Nanobody design against ribosomal protein eS24

The target was eS24, a protein of the small ribosomal subunit, from an archaeon of the Stenosarchaea group. The site lay across several β-strands, the ends of two helices and the adjoining loops, a surface that mixed charged side chains with small and nonpolar ones.

Target sequence: MELEIINEKENPLLGRTEMTFKVIHPNGTPSLSDVRSKLAAIRDLANDSFIIEHVRGEYGRSSSVGDARIYASHDRMMGVESLYVLKRNGFVEEKGEDEDGE

Starting nanobody: EVQLVESGGGLVEAGGSLRLSCVASGLDLSFAALAWFRQVPGQEREFVSHISRSGGTTYYADSVKGRFTISRDNAKNAMYLQMNELKPDDTAVYYCAAVLFSSSSYRFPETYLFWGQGTQVTVSS

Folding the sequences together gives this model.
Amino acid sequence: MELEIINEKENPLLGRTEMTFKVIHPNGTPSLSDVRSKLAAIRDLANDSFIIEHVRGEYGRSSSVGDARIYASHDRMMGVESLYVLKRNGFVEEKGEDEDGE
Amino acid sequence: EVQLVESGGGLVEAGGSLRLSCVASGLDLSFAALAWFRQVPGQEREFVSHISRSGGTTYYADSVKGRFTISRDNAKNAMYLQMNELKPDDTAVYYCAAVLFSSSSYRFPETYLFWGQGTQVTVSS
């Protein structure tokens, strides 16, 4: 698979960079883990500095578009991102159902 | 809030040496690629040096190659610029800058997300 950065937007207030990227995958849609590894290699990222929100296919093509957010610190990333995104990126384990009775 | 603070500037005679420091807060420098730029009043910021996130790749402007050495100490959350064989033409305000990813555009100020306030270096003849 090949990965290209389409757009980069800086968000100094949140201490992060927001990237849009394209994945070319003639052999089928790659896993999120594979996309994370490729992006980190291309941009020299620490594994605990970024998340990929999602990767979505482009109609009629063997390609997909995805969005990544790269943070100034791990604590900032863990504090800003939703639990759903953190779980998908492997930073939070799924626990059993919450039993608080609501 | 991310802050970068430069120190170590001052007045030095031509041929002398200075070591600049840049210390970060709110930013983990192990996540960042780092650079030094310099500026003379009335001119654009000039690229001086760049160091990759891992520290394995360094770049220098031709005017400083062999005289300046960029380095990082992630344990201290700091970057340094060792400046040797200083010349009057090196007189400028020196800025540290950081970005959260590697880019082939590392020579351009617009690539960098975070900036320090600068430290004055003055080299007398």
């Amino acid at each position: 698979m090949e990965l290209e950065i389409i757009n980069e937007k800086e968000n100094p207030l949140l201490g992060r960079t927001e990237m849009t990227f394209k994945v070319i995958h003639p052999n089928g849609t790659p896993s999120l883990s594979d996309v994370r590894s490729k992006l980190a290699a291309i941009r020299d990222l620490a594994n605990d500095s970024f998340i990929i929100e999602h990767v979505r296919g482009e109609y009629g093509r063997s390609s997909s578009v995805g969005d990544a957010r790269i943070y100034a610190s791990h604590d900032r990333m863990m504090g800003v991102e939703s639990l759903y995104v953190l779980k998908r990126n492997g930073f939070v384990e799924e626990k059993g159902e919450d039993e608080d009775g609501e | 809030e991310v802050q970068l603070v430069e120190s170590g500037g001052g007045l030095v005679e031509a041929g002398g040496s200075l070591r600049l420091s840049c210390v970060a807060s709110g930013l983990d420098l192990s996540f960042a690629a780092l650079a030094w730029f310099r500026q003379v009043p009335g001119q654009e910021r000039e690229f001086v040096s760049h160091i990759s996130r891992s520290g394995g790749t360094t770049y220098y402007a031709d005017s400083v190659k062999g005289r300046f050495t960029i380095s990082r100490d992630n344990a201290k959350n700091a970057m340094y610029l060792q400046m040797n064989e200083l010349k009057p033409d090196d007189t400028a305000v020196y800025y540290c800058a950081a970005v959260l990813f590697s880019s082939s555009s590392y020579r351009f100020p617009e690539t960098y997300l975070f900036w320090g306030q600068g430290t004055q270096v003055t080299v007398s003849s």

All structures and binding effects described here were calculated, and none was measured. Residues are numbered sequentially along each chain, without an antibody numbering scheme.

The starting nanobody used all three CDRs. In CDR1, Leu27 and Asp28 met target Ala72, while Phe31 lay between the target loops carrying Ala46 and Ser73. Arg53 of CDR2 faced target Asp44. From CDR3, residues 100 to 102, 113 and 114 covered the strands and reached target Arg43. Each mutant was compared with the parent sequence, meaning the best design up to that point.

1. Arg53→Lys in CDR2, with Leu113→Tyr in CDR3, was predicted to be severely damaging. Arg53 had formed a salt bridge with target Asp44, hydrogen-bonded to its backbone and rested against target Leu45 and Ala46. Leu113 had covered target Glu10 and Pro12. The mutant could not be placed reliably on the target, so its contacts were unknown. Lysine keeps the charge but lacks arginine's flat, multi-donor guanidinium group, and tyrosine is bulkier than leucine, so either swap could have been responsible.

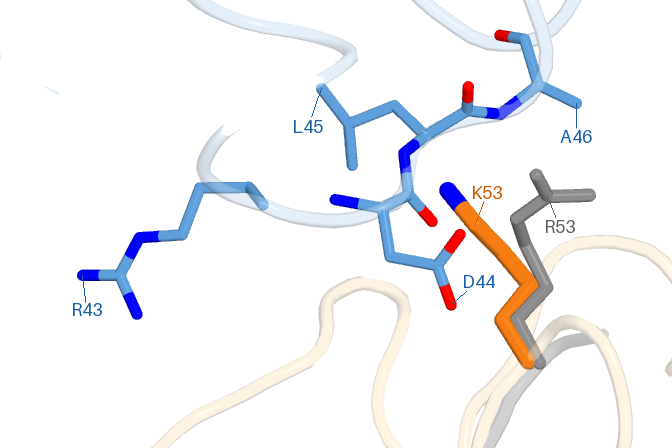
Arg53→Lys overlaid on the parent's pose near target Arg43, Asp44, Leu45 and Ala46, with the old side chain in gray, the new one in orange and target residues in blue. Throughout, dashed lines are the polar contacts of just the one model drawn; the text follows the consensus of the predictions, so the two can differ.

2. With Gly26→Gln in CDR1 and Phe101→His in CDR3, the modelled interface improved. Phe101 had lain against target Glu8, Thr17, Met19 and Arg43. Histidine kept a flat ring on Thr17 and Met19 and added hydrogen bonds to target Glu8 and Glu10, which suggested that a polar ring suited this acid-rimmed patch. Position 26 only grazed the target near Ala72 and Arg76, before and after. His101 was the likelier contributor, though the swaps were not separated, and both entered the parent sequence.

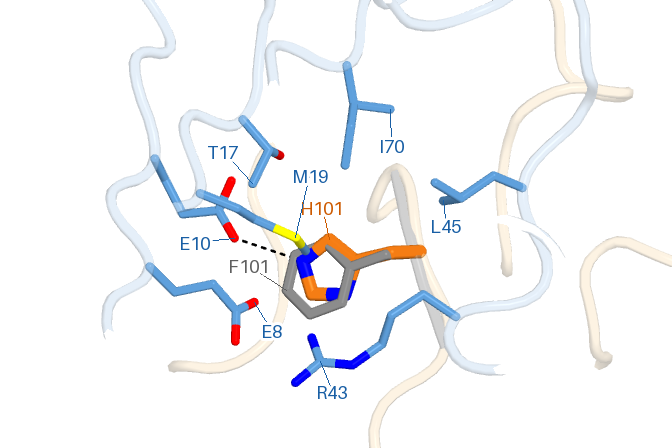
Phe101→His among target Glu8, Glu10, Thr17, Met19 and Arg43.

3. The mutant carrying Gln26→Arg and Leu100→Phe underperformed badly in silico. Gln26 had been peripheral, whereas Leu100 of CDR3 had nestled against target Arg16, Ile70, Tyr71 and Ala72 in the middle of the site. No dependable binding mode emerged. A rigid phenyl ring may have been too large for the leucine's place, although a new positive charge near target Arg76 could also have hurt.

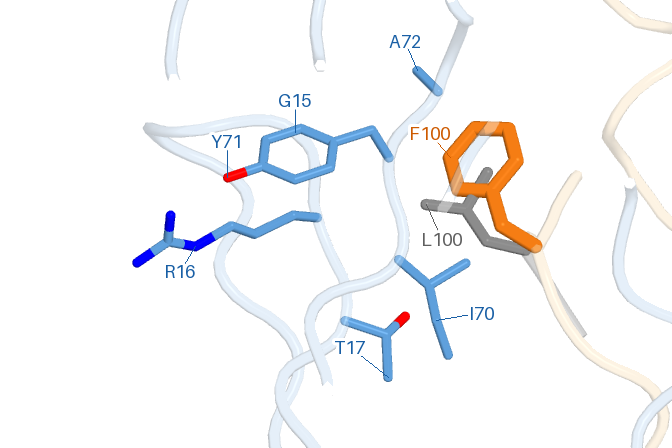
Leu100→Phe beside target Arg16, Ile70, Tyr71 and Ala72.

4. Thr111→Ile and Phe114→Tyr, both in CDR3, gave a much poorer predicted binder. Position 111 had no consistent contact with the target as either residue. Phe114 had sat against target Gly15 and Ala72, but tyrosine merely brushed those residues and Arg16, and binder His101 lost its hydrogen bond to target Glu10. The added hydroxyl perhaps kept the ring from settling on this flat spot, though an effect of Ile111 on the loop could not be excluded.

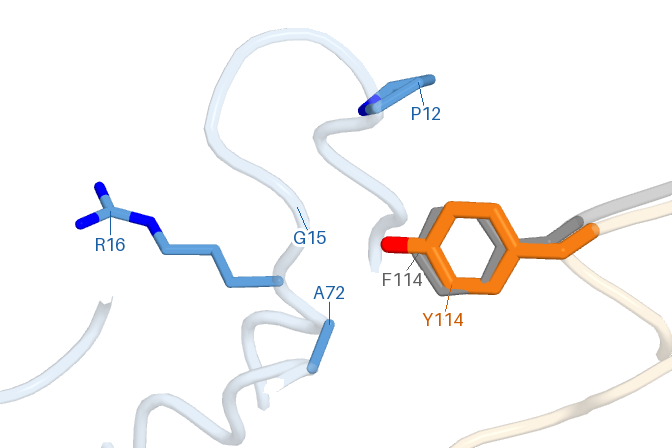
Phe114→Tyr near target Pro12, Gly15, Arg16 and Ala72.

5. Combining Leu27→Ile with Arg53→Lys yielded a mutant predicted to bind far more weakly. In the parent sequence, Leu27 leaned on target Ala72 and Arg53 engaged target Asp44, but the mutant's position on the target was uncertain. Lys53 had now fared poorly alongside two different swaps, hinting that positive charge alone was not enough there. The β-branched isoleucine might have disturbed CDR1 as well.

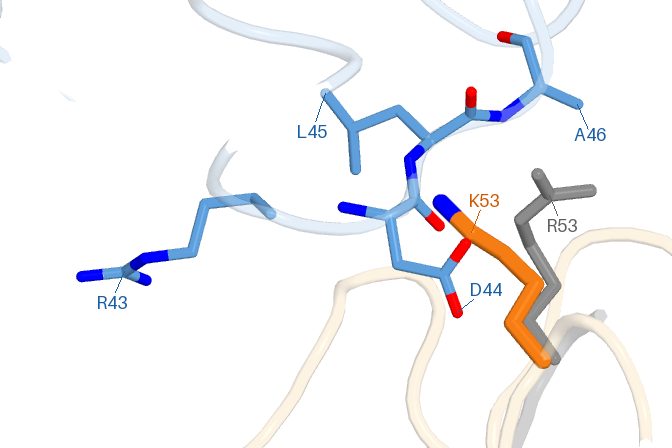
Arg53→Lys superimposed on the parent's pose, with target Arg43, Asp44, Leu45 and Ala46.

6. After Arg53→Tyr and Ser102→Ala, the modelled interface deteriorated sharply. Ser102 of CDR3 had held the backbone of target Arg43 through both its own main chain and its hydroxyl. Alanine has no hydroxyl, and tyrosine cannot form a salt bridge with target Asp44. Both swaps thus removed polar groups that had gripped adjacent target residues, a plausible reason why no trustworthy complex was obtained, although their shares could not be told apart.

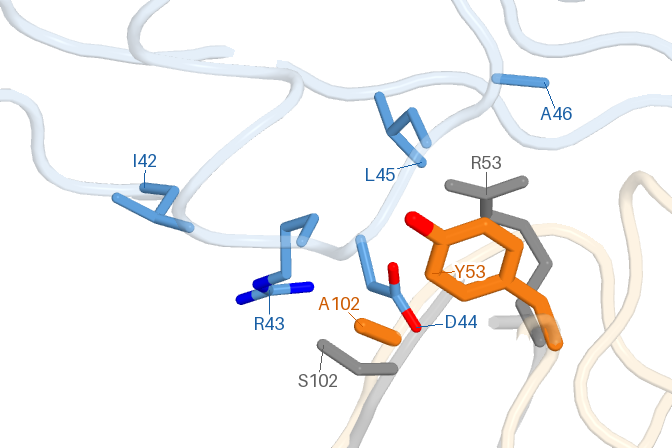
Arg53→Tyr and Ser102→Ala laid onto the parent's pose, along the target stretch from Ile42 to Ala46.

7. Ser102→Thr alone was predicted to be strongly damaging. Threonine preserved the main-chain hydrogen bond with target Arg43, but lost the side-chain bond to that residue's backbone and lay against target Asp44 instead. Binder Ser54 gained a backbone hydrogen bond to Asp44, which did not make up the difference. The extra methyl group probably kept the hydroxyl from taking up serine's orientation, so even this conservative swap was costly.

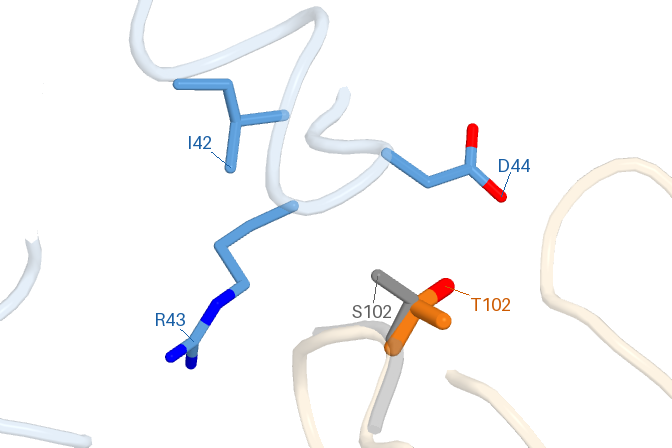
Ser102→Thr next to target Ile42, Arg43 and Asp44.

8. The single swap Arg53→Trp produced a far poorer predicted binder. It had no well-defined pose in which to look for replacements for arginine's contacts with target Asp44, Leu45 and Ala46. This mutant isolated position 53: a large ring, even one with a hydrogen-bond donor, did not substitute. Together with the lysine and tyrosine mutants, it suggested that this loop favored arginine's combination of charge, reach and hydrogen bonding.

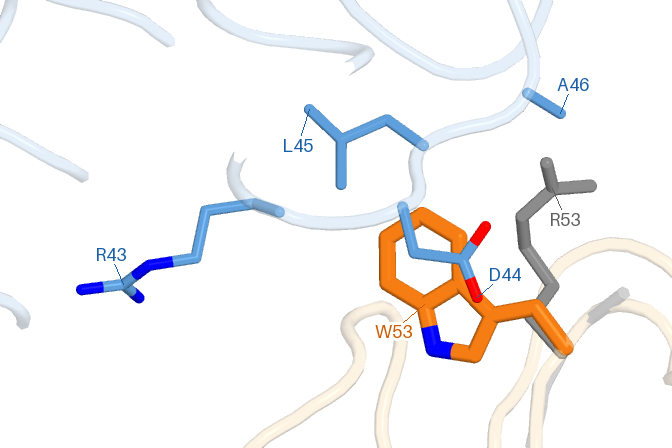
Arg53→Trp placed on the parent's pose beside target Arg43, Asp44, Leu45 and Ala46.

9. With only Leu113→Ser, the nanobody was predicted to bind much more weakly. Leucine had supplied a nonpolar surface against target Glu10 and Pro12, and without it the complex could not be modelled with confidence. Serine was presumably too short and polar to cover the proline ring and the aliphatic part of the glutamate. A modest-looking packing contact therefore appeared to matter a great deal.

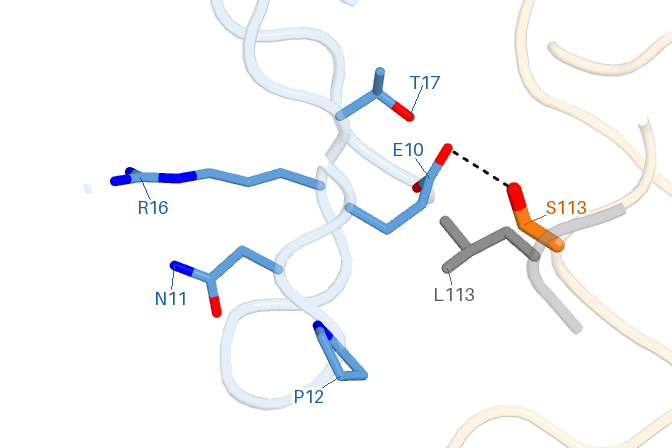
Leu113→Ser near target Glu10, Asn11, Pro12, Arg16 and Thr17.

10. Two CDR1 swaps, Leu27→Gly and Phe31→Tyr, made the mutant underperform by a wide margin in silico. Glycine gave up the contact with target Ala72. Tyr31 kept most of phenylalanine's packing, on target Ala46, Asp48, Ser49, Ala72 and Ser73, and added a hydrogen bond to Asp48, but no longer lay against target His74. Elsewhere, binder Leu113 picked up target Gly15, while the main-chain bond from binder Asp28 to target Ala72 disappeared, as did binder Arg53's packing on target Leu45 and binder His101's bond to target Glu8. A more flexible CDR1 or a displaced ring could each have loosened the fit, and the new hydrogen bond did not compensate.

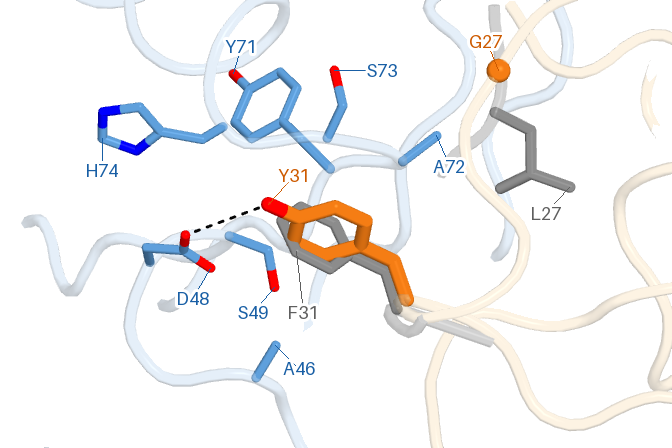
Phe31→Tyr and Leu27→Gly with target Ala46, Asp48, Ser49, Ala72, Ser73 and His74.

11. Phe108→Leu in CDR3 was predicted to be advantageous. Neither side chain made lasting contact with the target, so the contacts did not explain the gain. An indirect effect on how CDR3 folded against the nanobody framework was conceivable. Leu108 was carried forward into the parent sequence.

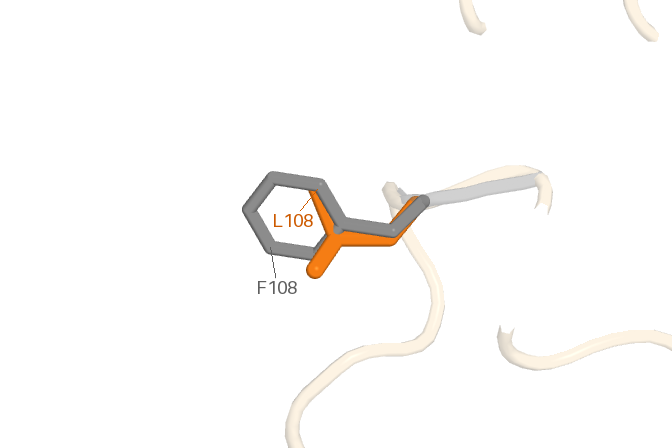
Phe108→Leu, with no target residue near enough to be drawn.

12. The modelled interface deteriorated greatly with His101→Leu and Leu113→Arg. In the current parent sequence, His101 hydrogen-bonded to target Arg43 as well as Glu8 and Glu10, while resting on Thr17 and Met19. Leucine offers neither those polar atoms nor the flat ring that histidine shared with the original phenylalanine. Arg113 might have been expected to pair with target Glu10, but it also brought charge to the nonpolar contact with Pro12, near target Arg16. With no reliable pose, neither explanation could be checked.

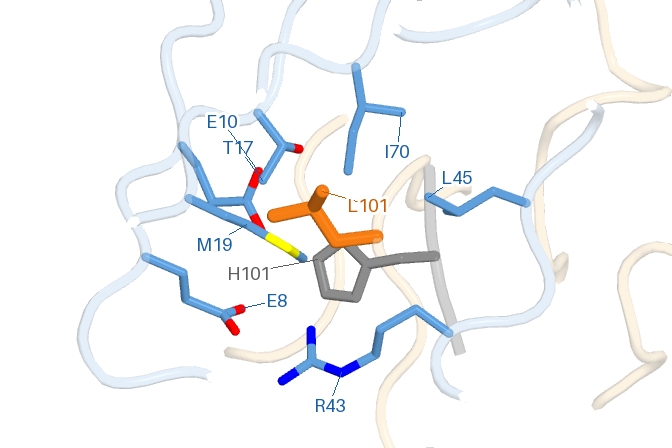
His101→Leu overlaid on the parent's pose among target Glu8, Glu10, Thr17, Met19 and Arg43.

13. Ser52→Thr in CDR2, together with Leu113→Met, outperformed the parent sequence in silico. Position 52 stayed at the fringe of target Asp44. Methionine retained leucine's packing on target Glu10 and Pro12 and extended it to Arg16. A longer, flexible and still nonpolar side chain seemed to suit this surface, though Thr52 may have contributed. Both swaps were kept.

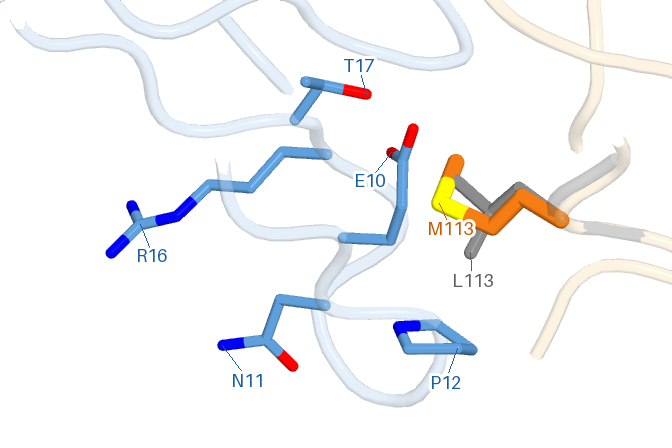
Leu113→Met against target Glu10, Pro12 and Arg16.

14. Leu100→Gly paired with Met113→Arg was predicted to be highly damaging. Glycine removed the side chain that had fitted against target Arg16, Ile70, Tyr71 and Ala72, and probably made CDR3 more flexible. Arginine replaced a nonpolar contact on target Glu10, Pro12 and Arg16 with a charged group. The mutant found no convincing position on the target, and either change might have sufficed.

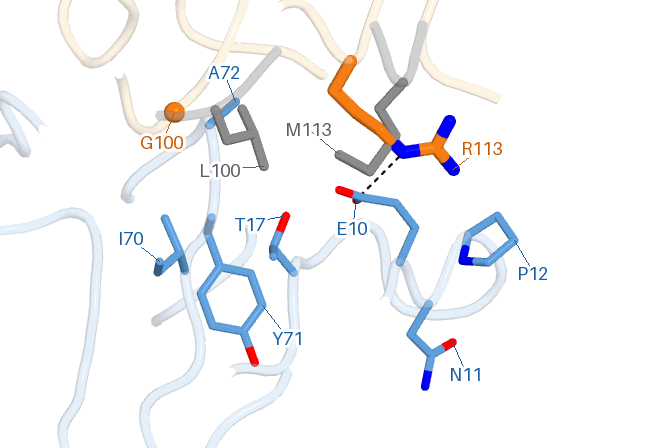
Met113→Arg and Leu100→Gly with target Glu10, Pro12, Ile70, Tyr71 and Ala72.

15. A much poorer predicted binder resulted from Gln26→Gly and His101→Leu. Gln26 had only skimmed target Ala72 and Ser73, and glycine was the starting residue there. His101, by contrast, had bonded to target Glu8, Glu10 and Arg43. The binding mode was again unresolved, and this second poor showing with Leu101 pointed to the loss of histidine as the more probable cause, without isolating it.

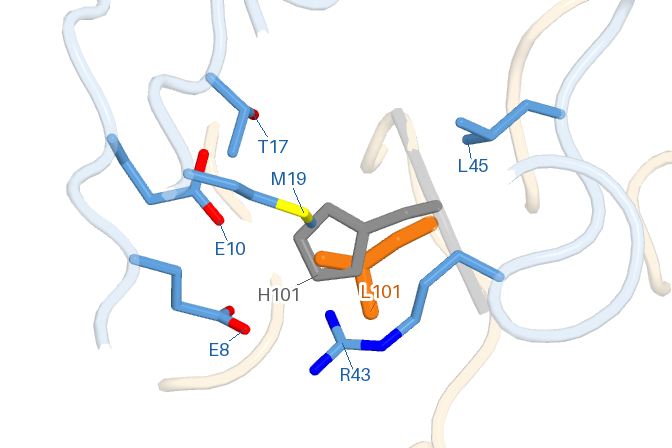
His101→Leu superimposed on the parent's pose near target Glu8, Glu10, Thr17, Met19 and Arg43.

16. With Leu100→Tyr and Phe114→Ser, the mutant was predicted to bind far more weakly. Leu100 and Phe114 had met the target side by side at Ala72, the former also reaching Arg16, Ile70 and Tyr71, and the latter now Pro12 as well as Gly15. No credible complex was modelled. Tyrosine may have crowded one spot while serine left the other bare. Leucine had fared better than both larger and smaller residues at position 100, although each alternative came with a second swap.

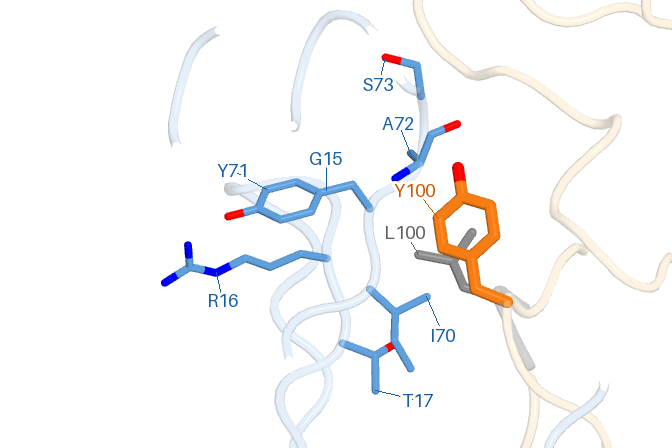
Leu100→Tyr laid onto the parent's pose beside target Arg16, Ile70, Tyr71 and Ala72.

17. Ser102→Arg on its own underperformed heavily in silico. The nanobody moved to a different pose, in which serine's hydrogen bonds to target Arg43 were gone and Arg102 made only glancing contact with Glu97 and Asp98 in the target's acidic tail. Binder His101 also lost its bond to target Glu8. A long cationic side chain probably could not fit where serine had approached the target backbone, in keeping with the poor result for the much smaller threonine.

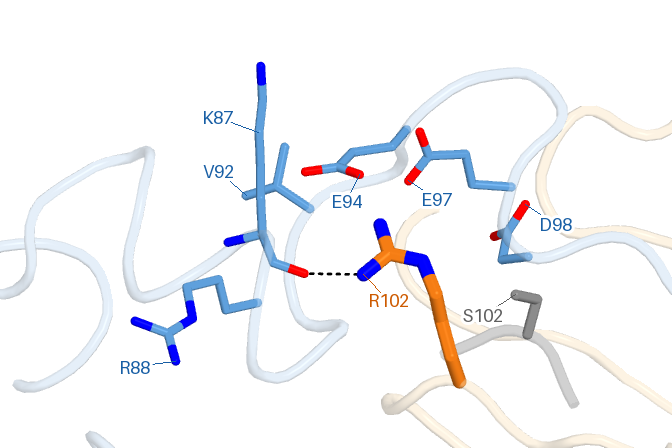
Ser102→Arg, with the parent laid onto the mutant's pose, near target Lys87, Arg88, Glu94, Glu97 and Asp98.

The best design overall was mutant 13, which carried Gly26→Gln, Ser52→Thr, Phe101→His, Phe108→Leu and Leu113→Met. It was a far better predicted binder than the starting nanobody, and its interface was modelled with confidence.

Final nanobody: EVQLVESGGGLVEAGGSLRLSCVASQLDLSFAALAWFRQVPGQEREFVSHITRSGGTTYYADSVKGRFTISRDNAKNAMYLQMNELKPDDTAVYYCAAVLHSSSSYRLPETYMFWGQGTQVTVSS

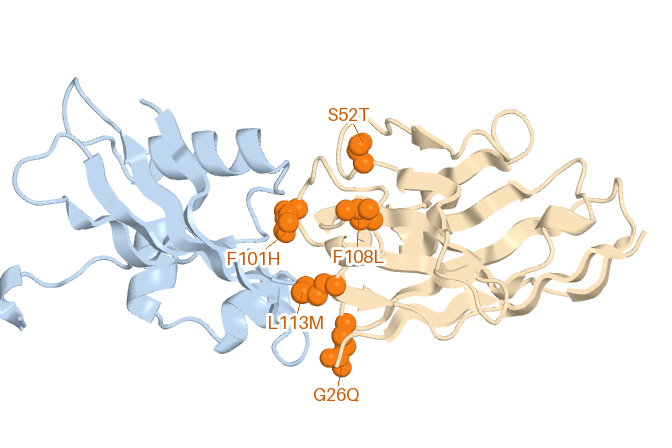
The whole final complex, with the target in pale blue, the nanobody in pale orange and side chains that differ from the start as orange spheres.

For this target, the predictions favored precise polar contacts beside closely fitted nonpolar ones. The target segment from Arg43 to Ala46 was best met by arginine at binder position 53, pairing with Asp44 and bonding to the backbone of Asp44 and Leu45, with support from binder Ser54. Position 102 favored serine, small enough to bring its hydroxyl to the backbone of target Arg43. At position 101, histidine offered a ring for target Thr17 and Met19 and hydrogen bonds for Glu8, Glu10 and Arg43.

Around target Ala72, the favored arrangement was binder Leu27, Phe31, Leu100 and Phe114, with a main-chain hydrogen bond from binder Asp28. Position 113 called for a nonpolar aliphatic side chain over target Glu10 and Pro12, with methionine also reaching Arg16. Leu108 helped for reasons the contacts did not reveal.

The clearest things to avoid, from single swaps, were tryptophan at binder position 53, threonine or arginine at 102, and serine at 113. Paired swaps argued less firmly against lysine or tyrosine at 53, leucine at 101, alanine at 102, arginine or tyrosine at 113, altering Leu27, resizing Leu100, shrinking Phe114, and adding a hydroxyl to Phe31 or Phe114.